The target is the bacterial protein TraP.

Target sequence: MSGPTMAPVDGRRELKPEGHELLLIANESRLLDKVVNGAWQSNYIGSRGGLPKGLYDLTGAERPGKTGATKSFEGNVLHVDKKHVYQLQSNDKGKSNMVRHDLSLYKSPPDIGSMTKVDYVRGAGQVVGREQTLER

Starting nanobody, numbered sequentially along the chain: QVQLVESGGGLVQAGGSLRLSCAASGSISGIYLMGWYRQAPGKERELVAAISVSTSKTYYADSVKGRFTISRDNAKNTVYLQMNSLKPEDTAVYYCAALDLQSFTDYWGQGTQVTVSS

This is the structural model for those sequences.
């Protein structure tokens, strides 16, 4: 009957630099994990809302605007903060990547769980189509 | 595999208190977060409180903040929910839950009934 010990060998659980943020979706909840004073802290930020379970690296998300990407990104919004929209991009292989877009590309902050598409040409992004309306 | 066993539910009058316990056993080394959820008849399961295994930071639903306290005993692999100032709207089946970070698997106990009479 040993105490519960979180194994450090889980790459998602390894300590990151101060301020590093992860989004944890599990237990019907969304939690924001952040490194504060050298330790992970978890804050509840909302219900799961049908979003895929996982541990998503927000700080390490792909940044098409910074990398100068020419590419289309499509998928669900998982998180929105004061500066960025975080999207889970689905690909043909079933493996998904976290991408962040400047919030300024949007007329208004999109809803968590909505589908969004952002096209980039050499790092200049443009949101395509309806971003906040659930289509029937 | 992780097994979660809840105990401590029961019938209590409004304004009363109960303490729920959840003992975890099995392959528990990957557990990152433990918590309590509740489900009232005809309603969706909702978070009540959670505690981080690594930092002991706690989280509470707004509806229970100031009345409920989650805590953890590392030596016993047990999480507790102290429920004070109970209200009839707290009536529900309370489920212990644990998240295994390696497998991204949610483990759930079978639930314990809490009934608060007016």
């Amino acid at each position: 009957m040993s105490g519960p010990t979180m194994a450090p060998v889980d790459g998602r659980r390894e300590l990151k630099p101060e301020g590093h943020e992860l989004l944890l979706i599990a237990n019907e909840s969304r939690l924001l994990d952040k490194v504060v004073n050298g330790a992970w802290q978890s804050n509840y930020i909302g219900s799961r809302g049908g979003l895929p379970k996982g541990l998503y690296d927000l700080t390490g998300a792909e940044r098409p605007g910074k990398t100068g990407a020419t590419k289309s990104f499509e998928g669900n919004v998982l998180h929105v903060d004061k500066k960025h929209v975080y999207q889970l991009q689905s690909n043909d292989k079933g493996k998904s990547n976290m991408v962040r877009h400047d919030l300024s590309l949007y007329k208004s902050p999109p809803d968590i769980g909505s589908m969004t598409k952002v096209d980039y040409v050499r790092g200049a992004g443009q949101v395509v189509g309806r971003e906040q309306t659930l289509e029937r | 595999q992780v097994q979660l066993v809840e105990s401590g539910g029961g019938l209590v009058q409004a304004g009363g208190s109960l303490r729920l316990s959840c003992a975890a056993s099995g392959s528990i080394s990957g557990i990152y977060l433990m918590g309590w959820y509740r489900q009232a008849p005809g309603k969706e399961r909702e978070l009540v409180a959670a505690i981080s295994v690594s930092t002991s930071k706690t989280y509470y639903a707004d509806s229970v903040k100031g009345r409920f306290t989650i805590s953890r005993d590392n030596a016993k692999n047990t999480v507790y929910l102290q429920m004070n100032s109970l209200k009839p709207e707290d009536t529900a089946v309370y489920y212990c839950a644990a998240l295994d970070l390696q497998s991204f698997t949610d483990y759930w106990g079978q639930g314990t009934q809490v009934t608060v009479s007016s």

All the structures and binding effects described here are computed predictions, not measurements.

The first step is V53Y, in the binder's CDR2. The starting design has no reliable pose, so Val53 has no known partners. When V53Y is introduced, the predicted complex is about as tight as before. The tyrosine variant doesn't settle on the target either, and the start remains the running best.

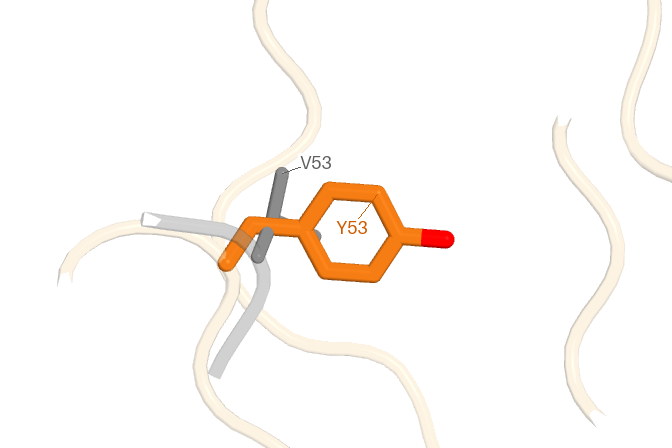
V53Y on superimposed binders, with no target residue near enough to draw; close-ups show the old side chain in gray, the new one in orange and target residues in blue. The close-ups each come from a single predicted structure, whose polar contacts are dashed; a bond that most other predictions lack is treated as absent in the text.

Next come I31S in CDR1 and A97R in CDR3, again with no contacts to go on. Predicted affinity after the pair is reduced. The pose stays uncertain, so I can't say which mutation is responsible, and both are dropped.

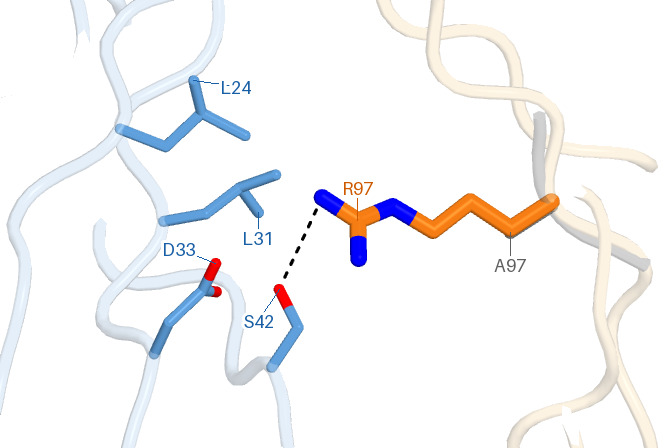
A97R on superimposed binders, with target Leu24, Leu31, Asp33 and Ser42.

L101K puts a positive charge in place of a CDR3 leucine whose partners are undefined. The modelled interface is worse than that of the running best. Losing a hydrophobic side chain could be the cost, but no dependable pose emerges to show it. Leu101 stays.

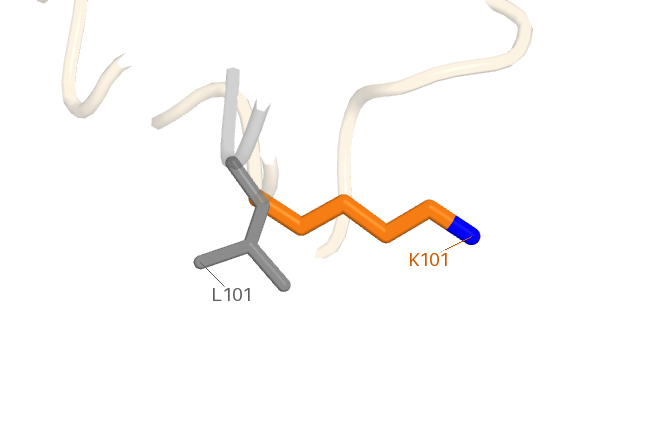
L101K on superimposed binders, with no target residue in drawing range.

K57G removes the side chain of CDR2 Lys57, which also has no assignable contacts. This variant is predicted to bind about like the running best. Gly57 makes no consistent contact with the target, which suggests that the lysine adds little and that merely removing it gains little. The mutation isn't kept.

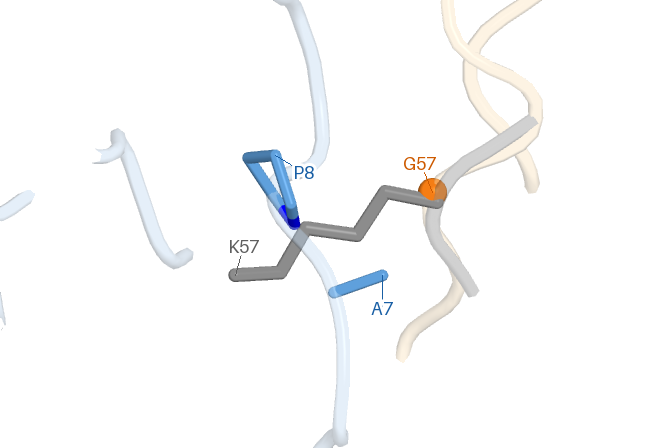
K57G on superimposed binders, with target Ala7 and Pro8.

The next step combines K57F with L99W in CDR3, two aromatics replacing residues with no established partners. With both introduced, the predicted complex is tighter, and this becomes the running best. There is now a pose to read: Phe57 lies against target Gln41 and Ser42, and Trp99 against Leu24, Asn27 and Leu31. Broad rings suit the exposed face of a strand, and the indole probably shields the two leucines from water, though the mutations share the credit.

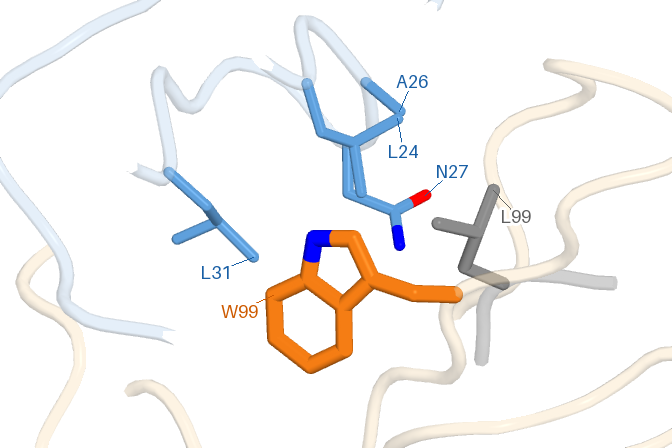
L99W with target Leu24, Ala26, Asn27 and Leu31.

D106Y replaces a CDR3 aspartate that rests on target Asn27, hydrogen bonds to its backbone and forms a salt bridge with Lys53, while sitting near the like charge of Glu28. Predicted affinity is greatly reduced, and the mutation is rejected. The variant has no stable placement. Tyrosine removes the possible repulsion from Glu28, but the salt bridge and the compact hydrogen bond acceptor are apparently worth much more.

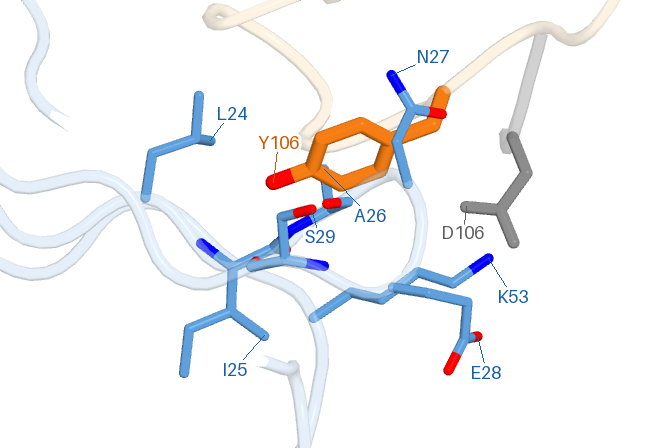
D106Y overlaid on the earlier pose, with target Asn27, Glu28, Lys53 and their neighbours.

M34E changes CDR1 Met34, which packs against target Met6. The computed interface is worse than that of the running best, so Met34 stays. The pose becomes uncertain again. A carboxylate is a poor partner for methionine, and since this position usually points into a nanobody's core, the charge may also disturb the fold.

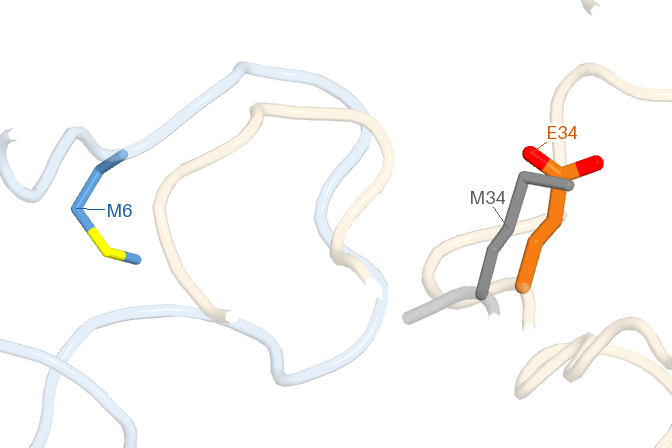
M34E with target Met6.

S54K alters a CDR2 serine that sits against target Pro8 and hydrogen bonds to Asp10. The variant is predicted to be a much weaker binder than the running best and is discarded. You might expect lysine to pair with Asp10, but no credible pose survives. Perhaps its long, charged side chain can't reproduce the serine's short-range hydrogen bond in this arrangement.

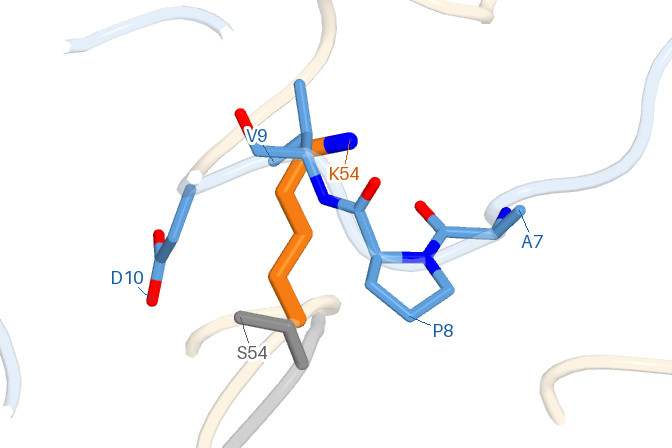
S54K overlaid on the earlier pose, with target Ala7, Pro8, Val9 and Asp10.

I31P and L33Y in CDR1 arrive together with T55S and F57L in CDR2. Ile31 has no regular partner, Leu33 grazes target Leu31 and Ser42, Thr55 grazes Asp10 and Trp40, and Phe57 covers Gln41 and Ser42. When these are introduced, the predicted complex is far weaker, so none is kept. The binder loses its defined position. Removing the Phe57 ring and forcing a proline into CDR1 are both plausible causes, but this step can't separate them from the other mutations.

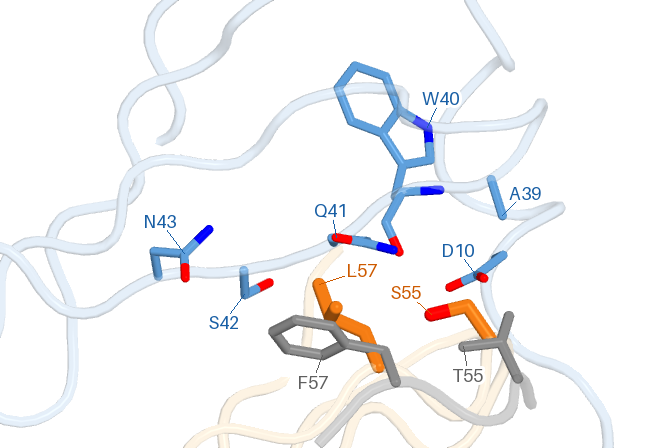
F57L and T55S overlaid on the earlier pose, with target Asp10, Trp40, Gln41, Ser42 and their neighbours.

Then come Y59W in CDR2 and T105R in CDR3. Tyr59 packs against target Tyr44, while Thr105 only brushes Asn27 and Lys53. Predicted affinity is improved, and both mutations enter the running best. Trp59 keeps the Tyr44 contact, Arg105 just reaches Asn27, and binder Asn74 loses its contact with target Met6. A larger ring may cover Tyr44 better, but the contacts don't really explain the gain.

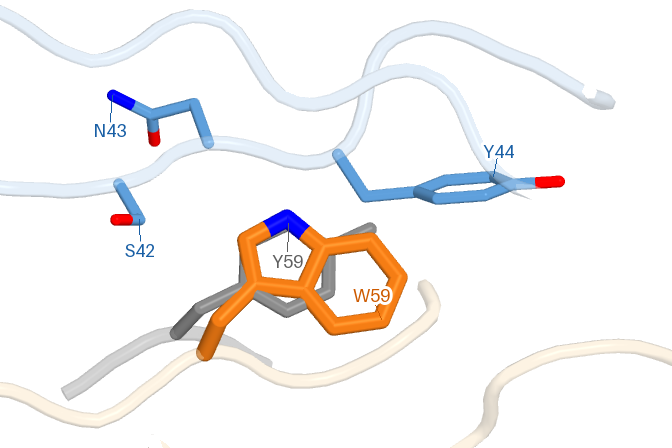
Y59W with target Ser42, Asn43 and Tyr44.

G30S adds a small side chain in CDR1, where Gly30 lightly touches target Val9 and Arg12. The modelled interface is better than that of the running best, so Ser30 is carried forward. It only skims Arg12, but the binder's framework Tyr37 now packs against target Asn27. The benefit is probably indirect: serine is less flexible than glycine and may steady the loop.

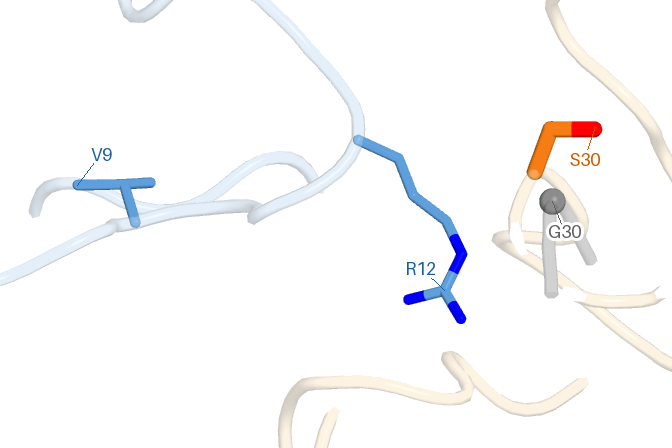
G30S with target Val9 and Arg12.

The following step makes S52F, S54F and W59Y in CDR2, plus F104N in CDR3. Ser52 has no lasting contact, Ser54 by now only grazes target Asp10 and Arg12, Trp59 lies on Asn43 and Tyr44, and Phe104 lies on Leu24, Gly54 and Leu55. The variant is predicted to be a stronger binder and takes over as the running best.

The pose shifts. Phe52 packs against target Arg12, Leu24 and Ser42, Phe54 meets Arg13, and the restored Tyr59 keeps the tryptophan's partners. Asn104 rests on Lys53 and hydrogen bonds to its backbone. Elsewhere, binder Tyr32 picks up target Leu55, and Tyr37 packs on Glu28 and hydrogen bonds to its backbone. In exchange, the binder's Ser29 backbone and Tyr32 lose hydrogen bonds to target Arg12 and Asp33, respectively, and its Leu33 leaves target Ser42. My reading is that Phe52 and Tyr32 cover the leucines that Phe104 vacates, though no single mutation can be credited.

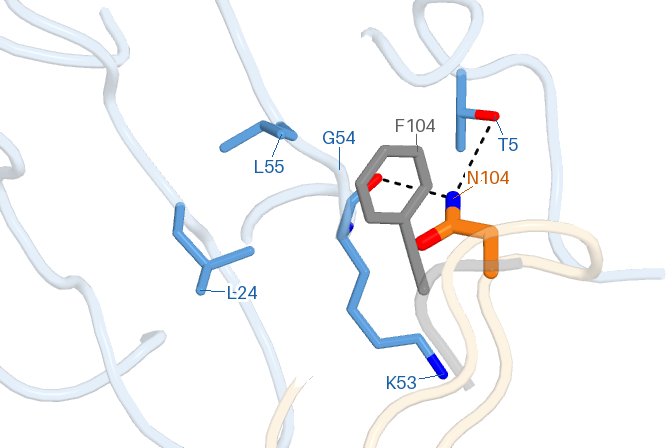
F104N with target Thr5, Leu24, Lys53, Gly54 and Leu55.

T55D places an acid in CDR2, where Thr55 makes only glancing contact with target Arg12. When it is introduced, the predicted complex is tighter, giving a new running best. Asp55 packs against Arg12 and forms a salt bridge with it. Binder Tyr32 also gains a hydrogen bond to the Arg12 backbone, while Phe57 loses touch with target Trp40. Charge pairing is the likely reason, and since the mutation comes alone, the gain can be assigned to it.

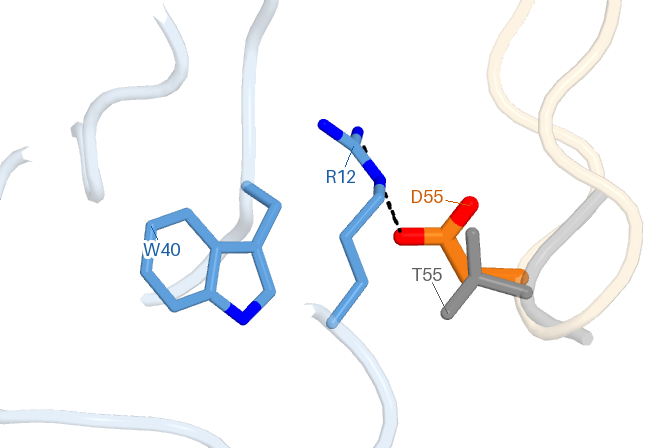
T55D with target Arg12 and Trp40.

Next, F52L and F54R in CDR2 are combined with A97V and W99Y in CDR3. Phe52 contacts target Arg12, Leu24, Asp33 and Ser42, and Phe54 contacts Arg13. Ala97 sits against Asn27, and Trp99 against Leu24, Ala26 and Gly54. Predicted affinity is sharply reduced, and the set is dropped.

Leu52 merely brushes Arg13 and Ser42, and Arg54 brushes Gly11 and Arg12. Val97 keeps Asn27, while Tyr99 keeps Leu24 and Ala26 but no longer reaches Gly54. Binder Tyr32 loses its hold on Gly11 and Arg12, and Asp106 ends up near the like charge of target Glu28. A new salt bridge from Asp55 to target Arg13 doesn't compensate. Smaller side chains at 52 and 99 and a positive charge beside the target's arginines could all contribute.

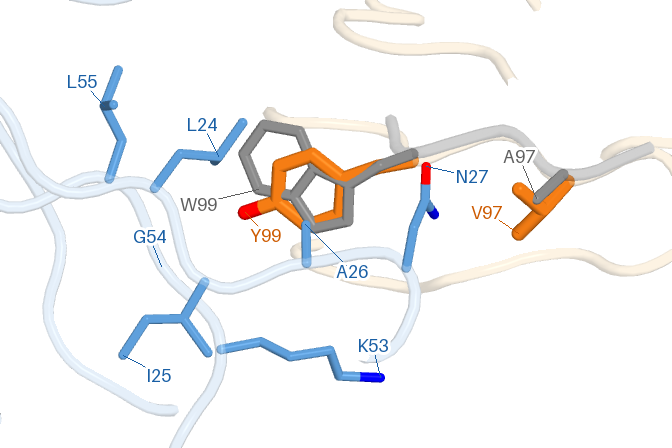
W99Y and A97V with target Leu24, Ala26, Asn27, Gly54 and their neighbours.

F54G strips away the CDR2 ring that lies against target Arg13. The computed interface is about equal to that of the running best, which keeps Phe54. Gly54 hardly touches Gly11 and Arg12, and the pose adjusts: binder Tyr32 and Phe52 move from Arg12 to Arg13, with Phe52 also reaching target Leu31. The ring at 54 seems dispensable, perhaps because its neighbours fill in.

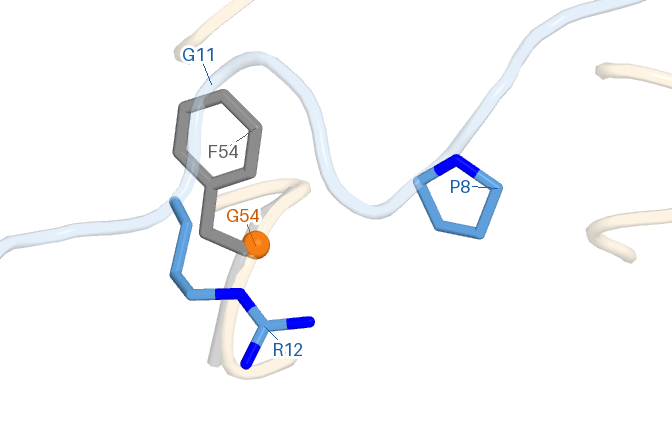
F54G on superimposed binders, with target Pro8, Gly11 and Arg12.

The best design overall carries G30S, S52F, S54F, T55D, K57F, L99W, F104N and T105R. It is predicted to bind far better than the start, with a confidently modelled interface.

Its sequence: QVQLVESGGGLVQAGGSLRLSCAASGSISSIYLMGWYRQAPGKERELVAAIFVFDSFTYYADSVKGRFTISRDNAKNTVYLQMNSLKPEDTAVYYCAAWDLQSNRDYWGQGTQVTVSS

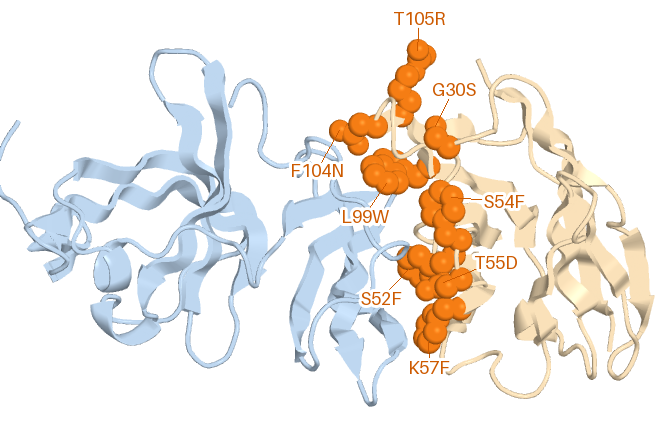
The whole final complex, with the target in pale blue, the binder in pale orange and side chains that differ from the start as orange spheres.

For TraP, the predictions favor aromatic side chains over the exposed strands. Binder Tyr32, Phe52 and Trp99 converge on target Leu24, with Tyr32 and Leu101 covering Leu55. Phe57 lies over Gln41 and Ser42, and Tyr59 and framework Leu47 meet Tyr44. Position 59 accepts tyrosine or tryptophan, and 54 does about as well with glycine as with phenylalanine.

At the target's loops, they favor acids and hydrogen bonding groups. The best-supported are binder Asp55 facing target Arg12 and Asp106 facing Asn27 and Lys53. Asn104 and the Ala98 backbone add hydrogen bonds to Lys53 and Asn27, respectively, while framework Tyr37 and Trp108 enclose Asn27 and Glu28. Serine is preferred to glycine at binder position 30.

The predictions argue against trading Asp106 for a bulky neutral ring, or placing glutamate at 34 or lysine at 54 or 101. Shrinking the aromatics at 52, 57 or 99 also looks risky, although those mutations were only tried alongside others.